# Mutating a minibinder against a Streptomyces DUF6299 protein

The binder covers a largely nonpolar surface on a DUF6299 domain-containing protein from Streptomyces. Glycine-rich stretches leave the target's backbone accessible, and around them lie phenylalanines, leucines, prolines and a loop arginine.

Target sequence: MRVRLALAAGILLASAVTPFAHAEGTDDLSVDGYGILGADGTVTLSGSYRCLDDSDGPVFVGSTLVQGARSAGIGGTRAVCDGHLHEWINTSVVKEPAYRPGAARVQATLVQLTAGRTGLPTPDFLAVAESAVELR

Starting binder, 67 residues: MKLRMDYETDDKDYKIRIYENPDGSYLMVLFRRVGGKFEELFSHPVPKNSEDSDFIKKIIENYEKLQ

A model of the two together, with the target as the first chain:
Amino acid sequence: MRVRLALAAGILLASAVTPFAHAEGTDDLSVDGYGILGADGTVTLSGSYRCLDDSDGPVFVGSTLVQGARSAGIGGTRAVCDGHLHEWINTSVVKEPAYRPGAARVQATLVQLTAGRTGLPTPDFLAVAESAVELR
Amino acid sequence: MKLRMDYETDDKDYKIRIYENPDGSYLMVLFRRVGGKFEELFSHPVPKNSEDSDFIKKIIENYEKLQ
């Protein structure tokens, strides 16, 4: 089970159920177990996310596809942070070296860019997820 | 397109690049430092005249003041 939970203080130890796993106000990020690999080197990755609040700056879903020694950032999705579950879909063309069908890993991030007091952008990682995927 | 920002975070772990396209839209790219090199985490096109465009213009303004 590859569930990444953003744990808040106060998890009840007496139960096998964490109440925060059911709250819509909890940031969440998941990766689908497959990716799409086109003949032209197009890579499409997907999954789901939830975030509550983007008032401090825009929130994005980033993804990295790893296969052997190959690692590349794949697209990005501007997140809608309204507390509801949404899908993310990231696409990039990667030609050299190309990915191959078969086993790979995805590392995904839900990241907010804030300007803060300095006015310069700072990434704040709201959630991270890592999953094995099958490139088809 | 024209590079408007190439900002390395104070902890040196991340870089944000912002490019401006001729049509007034932007491309924003976040990098993470891995093994001494920056690798792209994501890129995101930002449409002209959007709320994200206003955020992008603001951070470019602040960045350019410090250069």

The binder's fourth strand hydrogen-bonds to the backbone of target G73, G75 and G76. Side chains from its strands cover target F60, V111, L113, P121 and F125, while its helix reaches target R78 and L120. All structures and outcomes here are computed, and none has been measured. Each trial mutates the best design so far, called the reference.

1. M28R/F42Y changes two strand residues: binder M28 rests on target F60 and L113, and binder F42 on target F60, G62 and V111. Introducing the pair sharply lowers predicted affinity. The pose shifts, with the arginine keeping methionine's partners and the tyrosine hydrogen-bonding to target T109. A charge against nonpolar side chains is probably costly, though the tyrosine may share the blame.

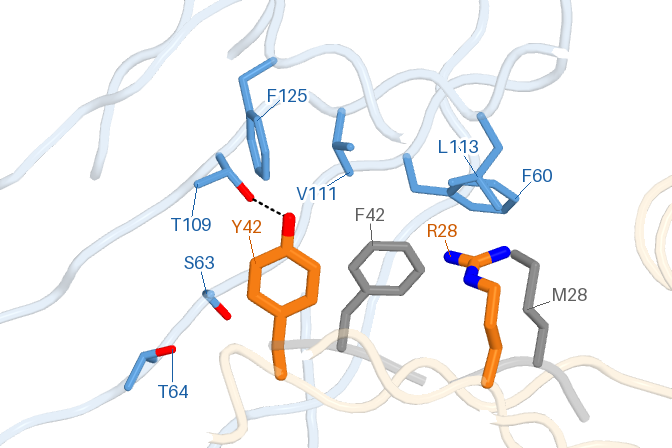
M28R and F42Y near target F60, T109, V111 and L113, with old side chains gray, new ones orange and target residues blue. The close-ups each come from a single predicted structure, whose polar contacts are dashed; the discussion ignores those that don't recur across predictions.

2. M5Y/T9V alters binder M5, which meets target P121 from the first strand, and loop residue T9, which grazes target P121 and P123. This form is predicted to perform far worse than the reference. The valine settles against target T122 and P123, but the tyrosine makes little contact, the pose moves, and binder N62 loses its hydrogen bond to target G119. The ring may fit poorly where flexible methionine sat.

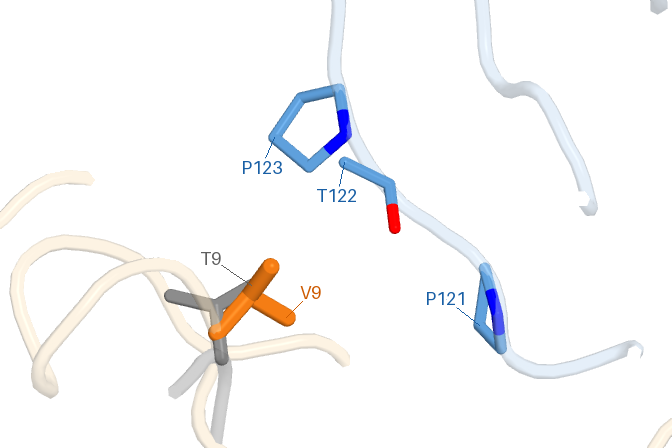
T9V beside target P121, T122 and P123.

3. M5Y/Y7F repeats the mutation beside target P121 and removes the hydroxyl from binder Y7, which lies against target L120 and P121. The pair weakens modelled affinity. The new tyrosine contacts both target residues, the phenylalanine keeps only L120, and binder F55 leaves target L113. Two losses sharing M5Y make it the suspect, although neither isolates it.

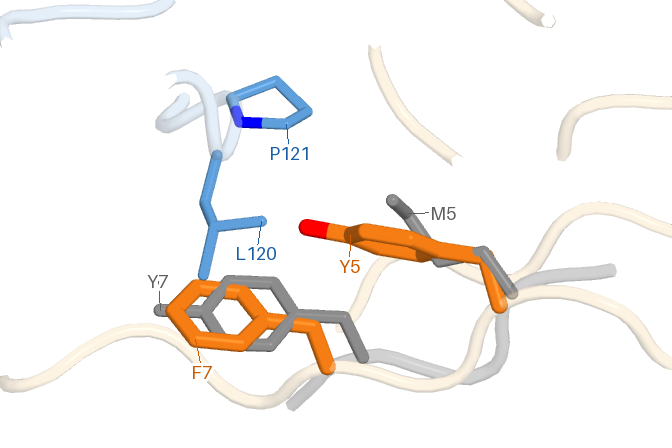
M5Y and Y7F with target L120 and P121.

4. I16L/E40Y involves binder I16, touching target P121 from the second strand, and E40, paired backbone to backbone with target G73. It yields a binder predicted to equal the reference. Leucine keeps the proline contact, while tyrosine leans on target G73 and hydrogen-bonds to the backbone of G75. Leucine's similar size and chemistry probably let it stand in for isoleucine.

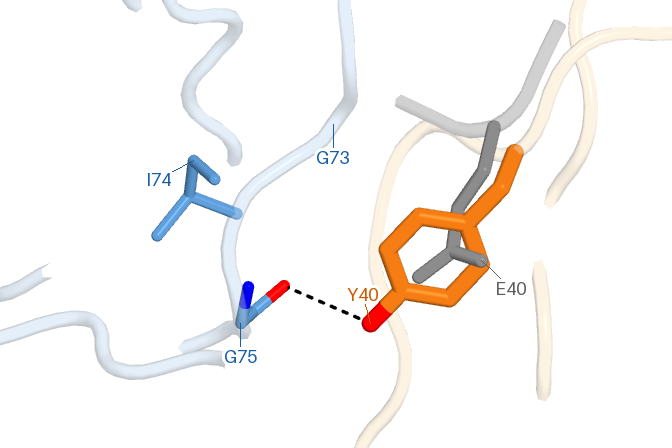
E40Y alongside target G73, I74 and G75.

5. L41T/I59S puts small polar residues in place of binder L41, against target F125, and helix residue I59, against target P121. Relative to the reference, computed binding is about unchanged. Threonine only skims the target, but serine retains the proline contact and binder F55 joins it there. Neither large side chain seems essential.

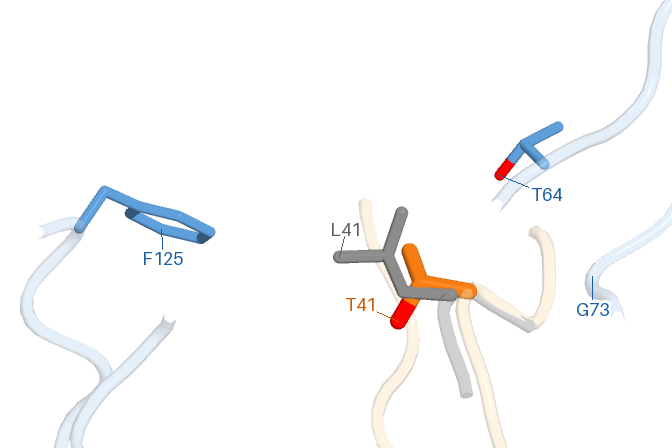
L41T near target T64, G73 and F125.

6. F42Y/D52V changes binder F42, over target F60, G62 and V111, and helix residue D52, which forms a salt bridge with target R78. Introducing these mutations lowers predicted affinity. Tyrosine now meets target G62 and T109, and valine touches target F60 and R78 with no charge to offer. The lost salt bridge, a hydroxyl in nonpolar surroundings, or both could be responsible.

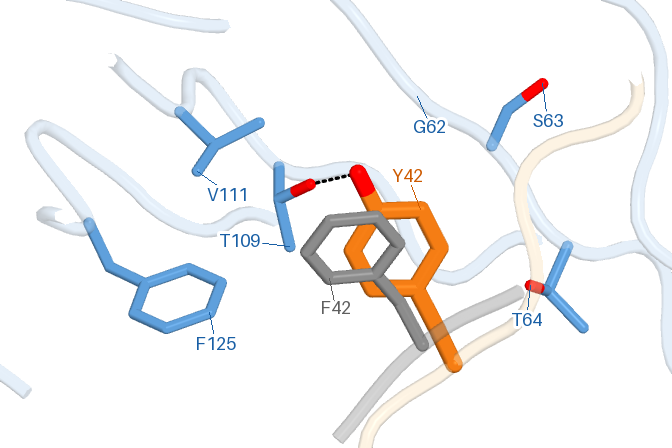
F42Y near target G62, T109 and V111, with the old binder laid onto the new pose.

7. Y14V/F55Y shrinks binder Y14, which covers target P123 and F125, and adds a hydroxyl to helix residue F55, which covers target P58 and L113. This form is expected to perform on a par with the reference. Both positions keep their partners, and binder T9 and R32 reach target P123 and F125 respectively, perhaps making up for the smaller valine.

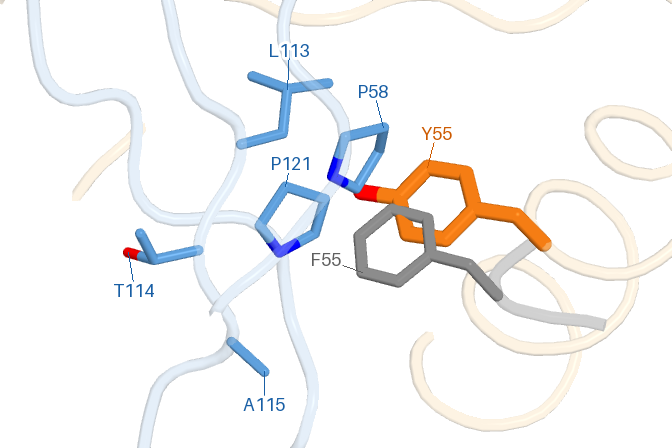
F55Y among target P58, L113 and P121.

8. Y7W/S43F enlarges binder Y7, on target L120 and P121, and S43, whose backbone bonds to target G75 and G76. The pair leaves modelled affinity about as it is. Tryptophan adds a hydrogen bond to the backbone of target P121. Phenylalanine lies against target G75 and S92, keeping only the G76 bond. Both sites appear to have room for bulk without rewarding it.

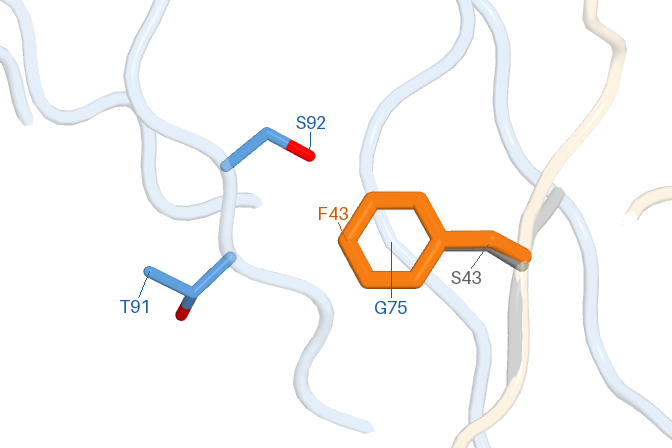
S43F with target G75, T91 and S92.

9. I59N/Y63K replaces two binder helix residues that contact target P121 and L120, respectively. It yields a far looser binder in the prediction. No reliable pose emerges, so contacts cannot explain the loss. Since serine is tolerated at binder position 59, exchanging an aromatic ring for a charge at 63 is the likelier cause, though asparagine may contribute.

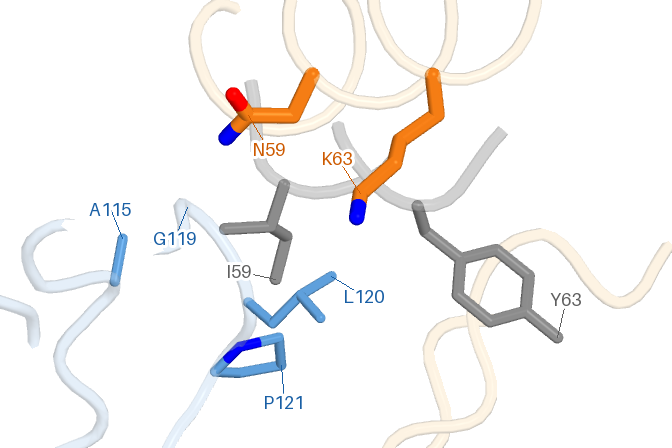
I59N and Y63K near target G119, L120 and P121, with the variant laid onto the earlier design's pose.

10. E39L/F42L changes the fourth strand, where binder E39 brushes target S71 and binder F42 contacts target F60, G62 and V111. Predicted binding improves, and this design becomes the reference. Binder L39 only grazes target T64 and S71, while binder L42 keeps target F60 and G62. Leucine may fit more comfortably against the target's backbone, or removing the charge may help. The contacts do not settle which.

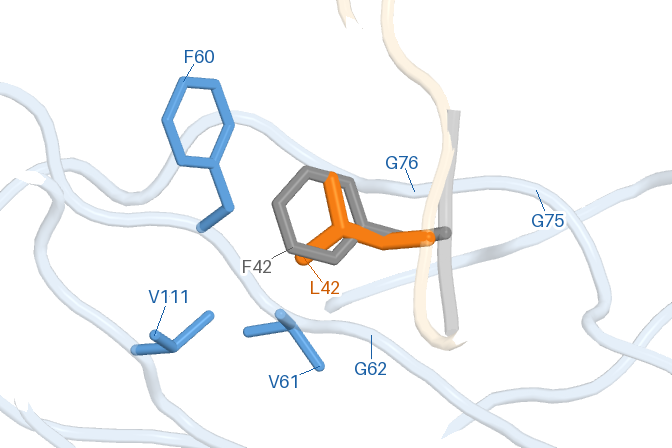
F42L facing target F60, G62 and V111.

11. I16Y/F55I adds a ring at binder I16, beside target P121, and removes one at binder F55, beside target P58 and L113. Introducing both keeps predicted affinity about level. Tyrosine spans target L113, P121 and P123, isoleucine holds only target P58, and binder M5 and Y7 lose target P121. Coverage seems to be redistributed with little net effect.

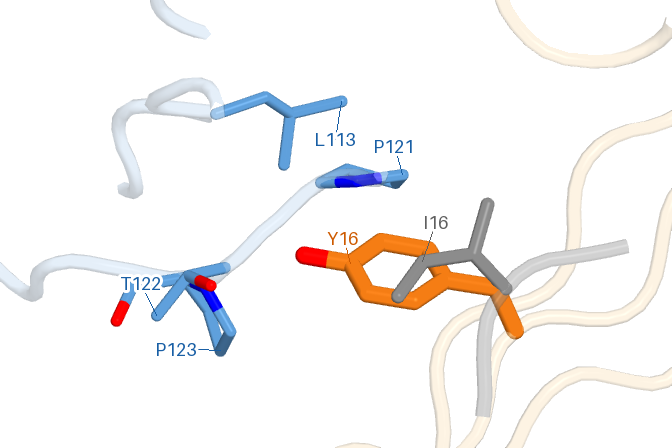
I16Y with target L113, P121 and P123.

12. L42V/D52N shortens binder L42, on target F60 and G62, and neutralizes binder D52, the salt-bridge partner of target R78. This form is predicted to perform far worse than the reference. Valine reaches only target G62, asparagine touches target F60 and R78 without the bridge, and binder S43 loses its backbone bond to target G75. Both losses involving position 52 suggest its charge matters, but each also changes position 42.

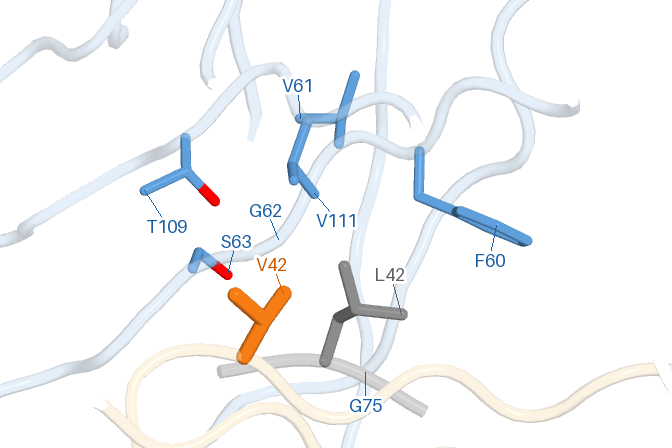
L42V near target F60, G62 and G75.

13. S43A/Y63W alters binder S43, backbone-bonded to target G75 and G76, and Y63, which in this reference only brushes target L120. The pair improves modelled affinity and is carried forward in the new reference. Tryptophan rests against target L120, and alanine keeps the bond to target G75. Binder E51 gains a salt bridge with target R78, and binder L66 reaches target T118. The larger ring may seat the helix better, though alanine's share is unknown.

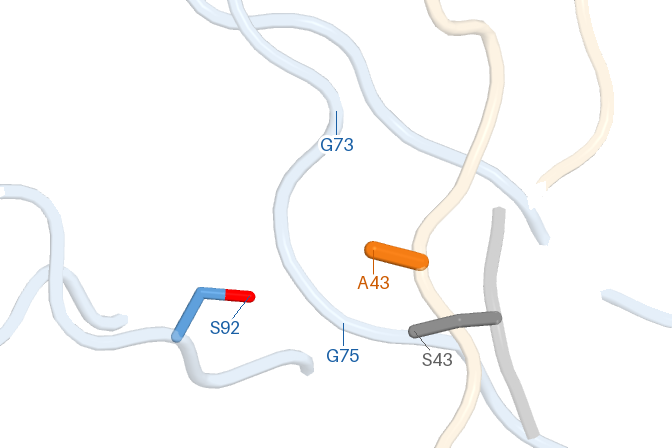
S43A beside target G73, G75 and S92.

14. Y7H/I56A changes binder Y7, on target L120 and P121, and helix residue I56, which has no lasting target contact. It yields a binder computed to be equivalent to the reference. Histidine keeps both partners, and alanine stays off the interface. Binder R32 gains contacts with target T18, P19 and F20, while binder M5 and N62 lose some packing. A smaller ring seems sufficient at position 7.

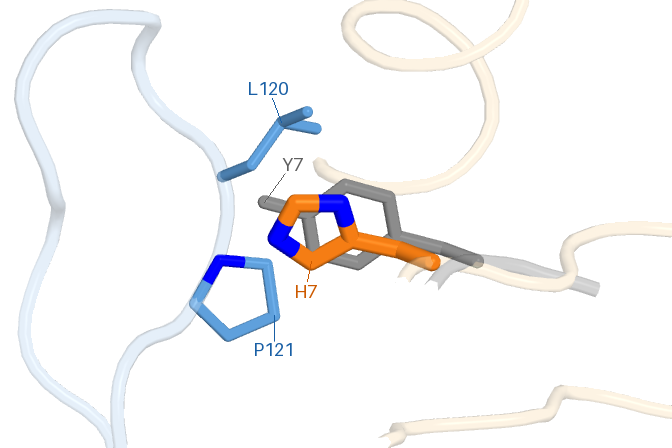
Y7H against target L120 and P121.

15. Y7S/L42F removes the binder ring that covers target L120 and P121, and restores phenylalanine in place of binder L42, now resting on target G62. Relative to the reference, predicted binding deteriorates. Serine scarcely reaches target L120. Phenylalanine regains target F60 and V111, but binder E51 loses its salt bridge and binder D52 leaves target F60. Either mutation could be responsible, and wider contact at one position evidently does not guarantee a gain.

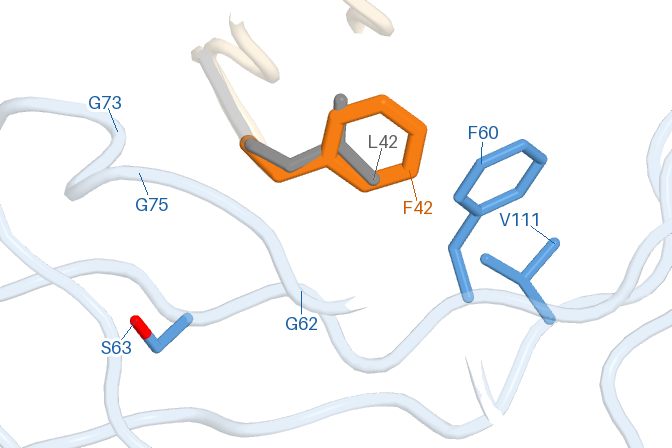
L42F among target F60, G62 and V111.

16. H44Y/L66S replaces binder H44, which touches target F60 and hydrogen-bonds to the backbone of G76, and helix residue L66, on target T118 and L120. Introducing the pair roughly preserves predicted affinity. Tyrosine contacts target F60 and R78, while serine largely withdraws. Binder E51 loses its salt bridge, but binder A43 gains a backbone bond to target G76, so gains and losses may balance.

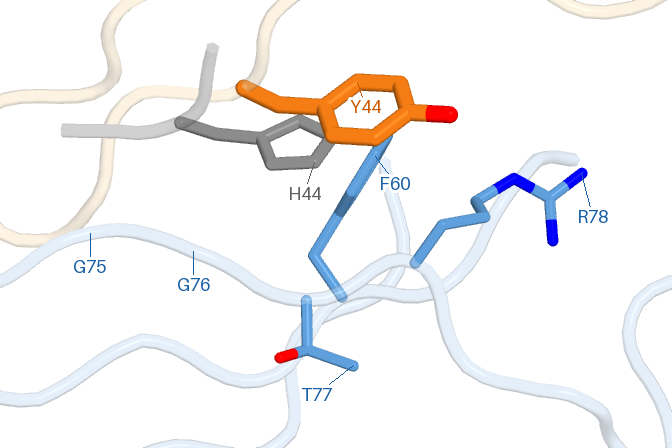
H44Y near target F60, G76 and R78.

17. K12G/L66S combines a mutation at binder K12, a loop residue without steady target contact, with removal of the same leucine from target T118 and L120. This form is expected to perform much like the reference. Glycine makes no steady contact either, and serine just brushes target L120. The leucine's contacts therefore appear dispensable.

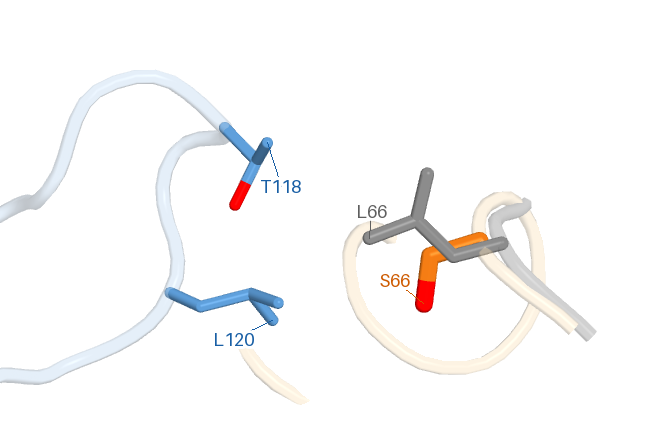
L66S beside target T118 and L120.

18. P45V/L66S pairs that leucine mutation with one at binder P45, which lightly touches target G75 and G76. Modelled affinity stays about the same. Neither new residue holds a steady target contact. Binder H44 lets go of target G76 as binder A43 bonds to it, suggesting that the strand can rearrange its hydrogen bonds at little cost.

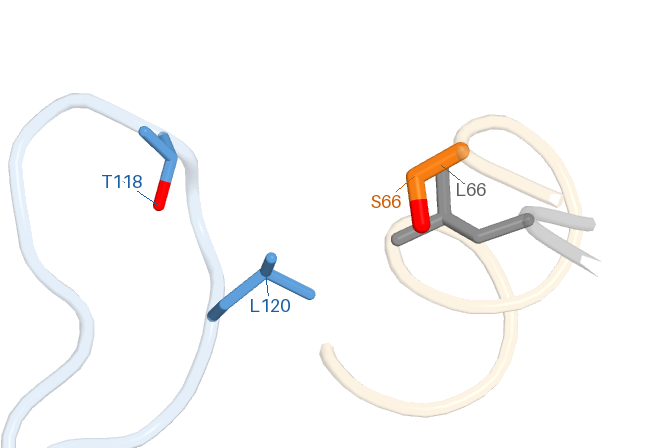
L66S, in the P45V/L66S variant, with target T118 and L120.

The best design is the one from trial 13, carrying E39L/F42L/S43A/Y63W. It is predicted to bind far better than the starting binder, and its interface is modelled with confidence.

Final sequence: MKLRMDYETDDKDYKIRIYENPDGSYLMVLFRRVGGKFLELLAHPVPKNSEDSDFIKKIIENWEKLQ

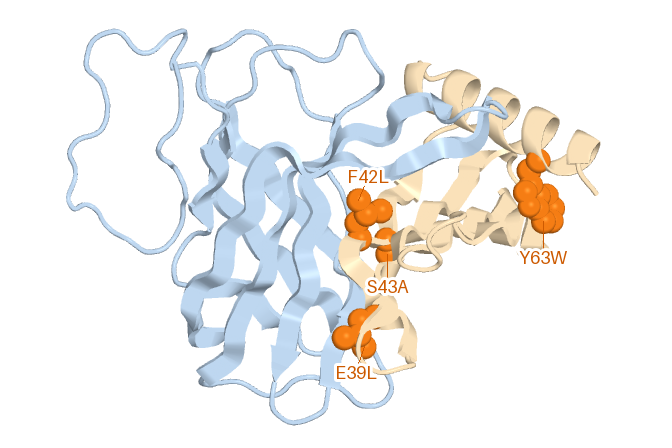
The final complex, with the target pale blue, the binder pale orange and the E39L, F42L, S43A and Y63W side chains as orange spheres.

Against this target, the predictions favor a binder strand, positions 40 to 44, that hydrogen-bonds along target S63, T64, G73, G75 and G76. Because every trial pairs two mutations, preferences at single positions remain inferences. Leucine looks best at binder position 42, over target G62, where designs with phenylalanine, tyrosine or valine fare worse. Position 43 bonds through its backbone, so alanine suffices. The predictions also favor an acidic residue at binder position 52, facing target R78, while the additional salt bridge from binder E51 seems optional.

Around target L120 and P121, they favor methionine at binder position 5, a ring at 7 (tyrosine, tryptophan or histidine) and a large aromatic at 63. Binder position 28 is best left nonpolar against target F60 and L113. Binder positions 14, 16, 41, 44, 55 and 66 tolerate the replacements tried. The changes the predictions argue against are a positive charge at 28 or 63, tyrosine at 5 or 42, a very small side chain at 7, and loss of the negative charge at 52.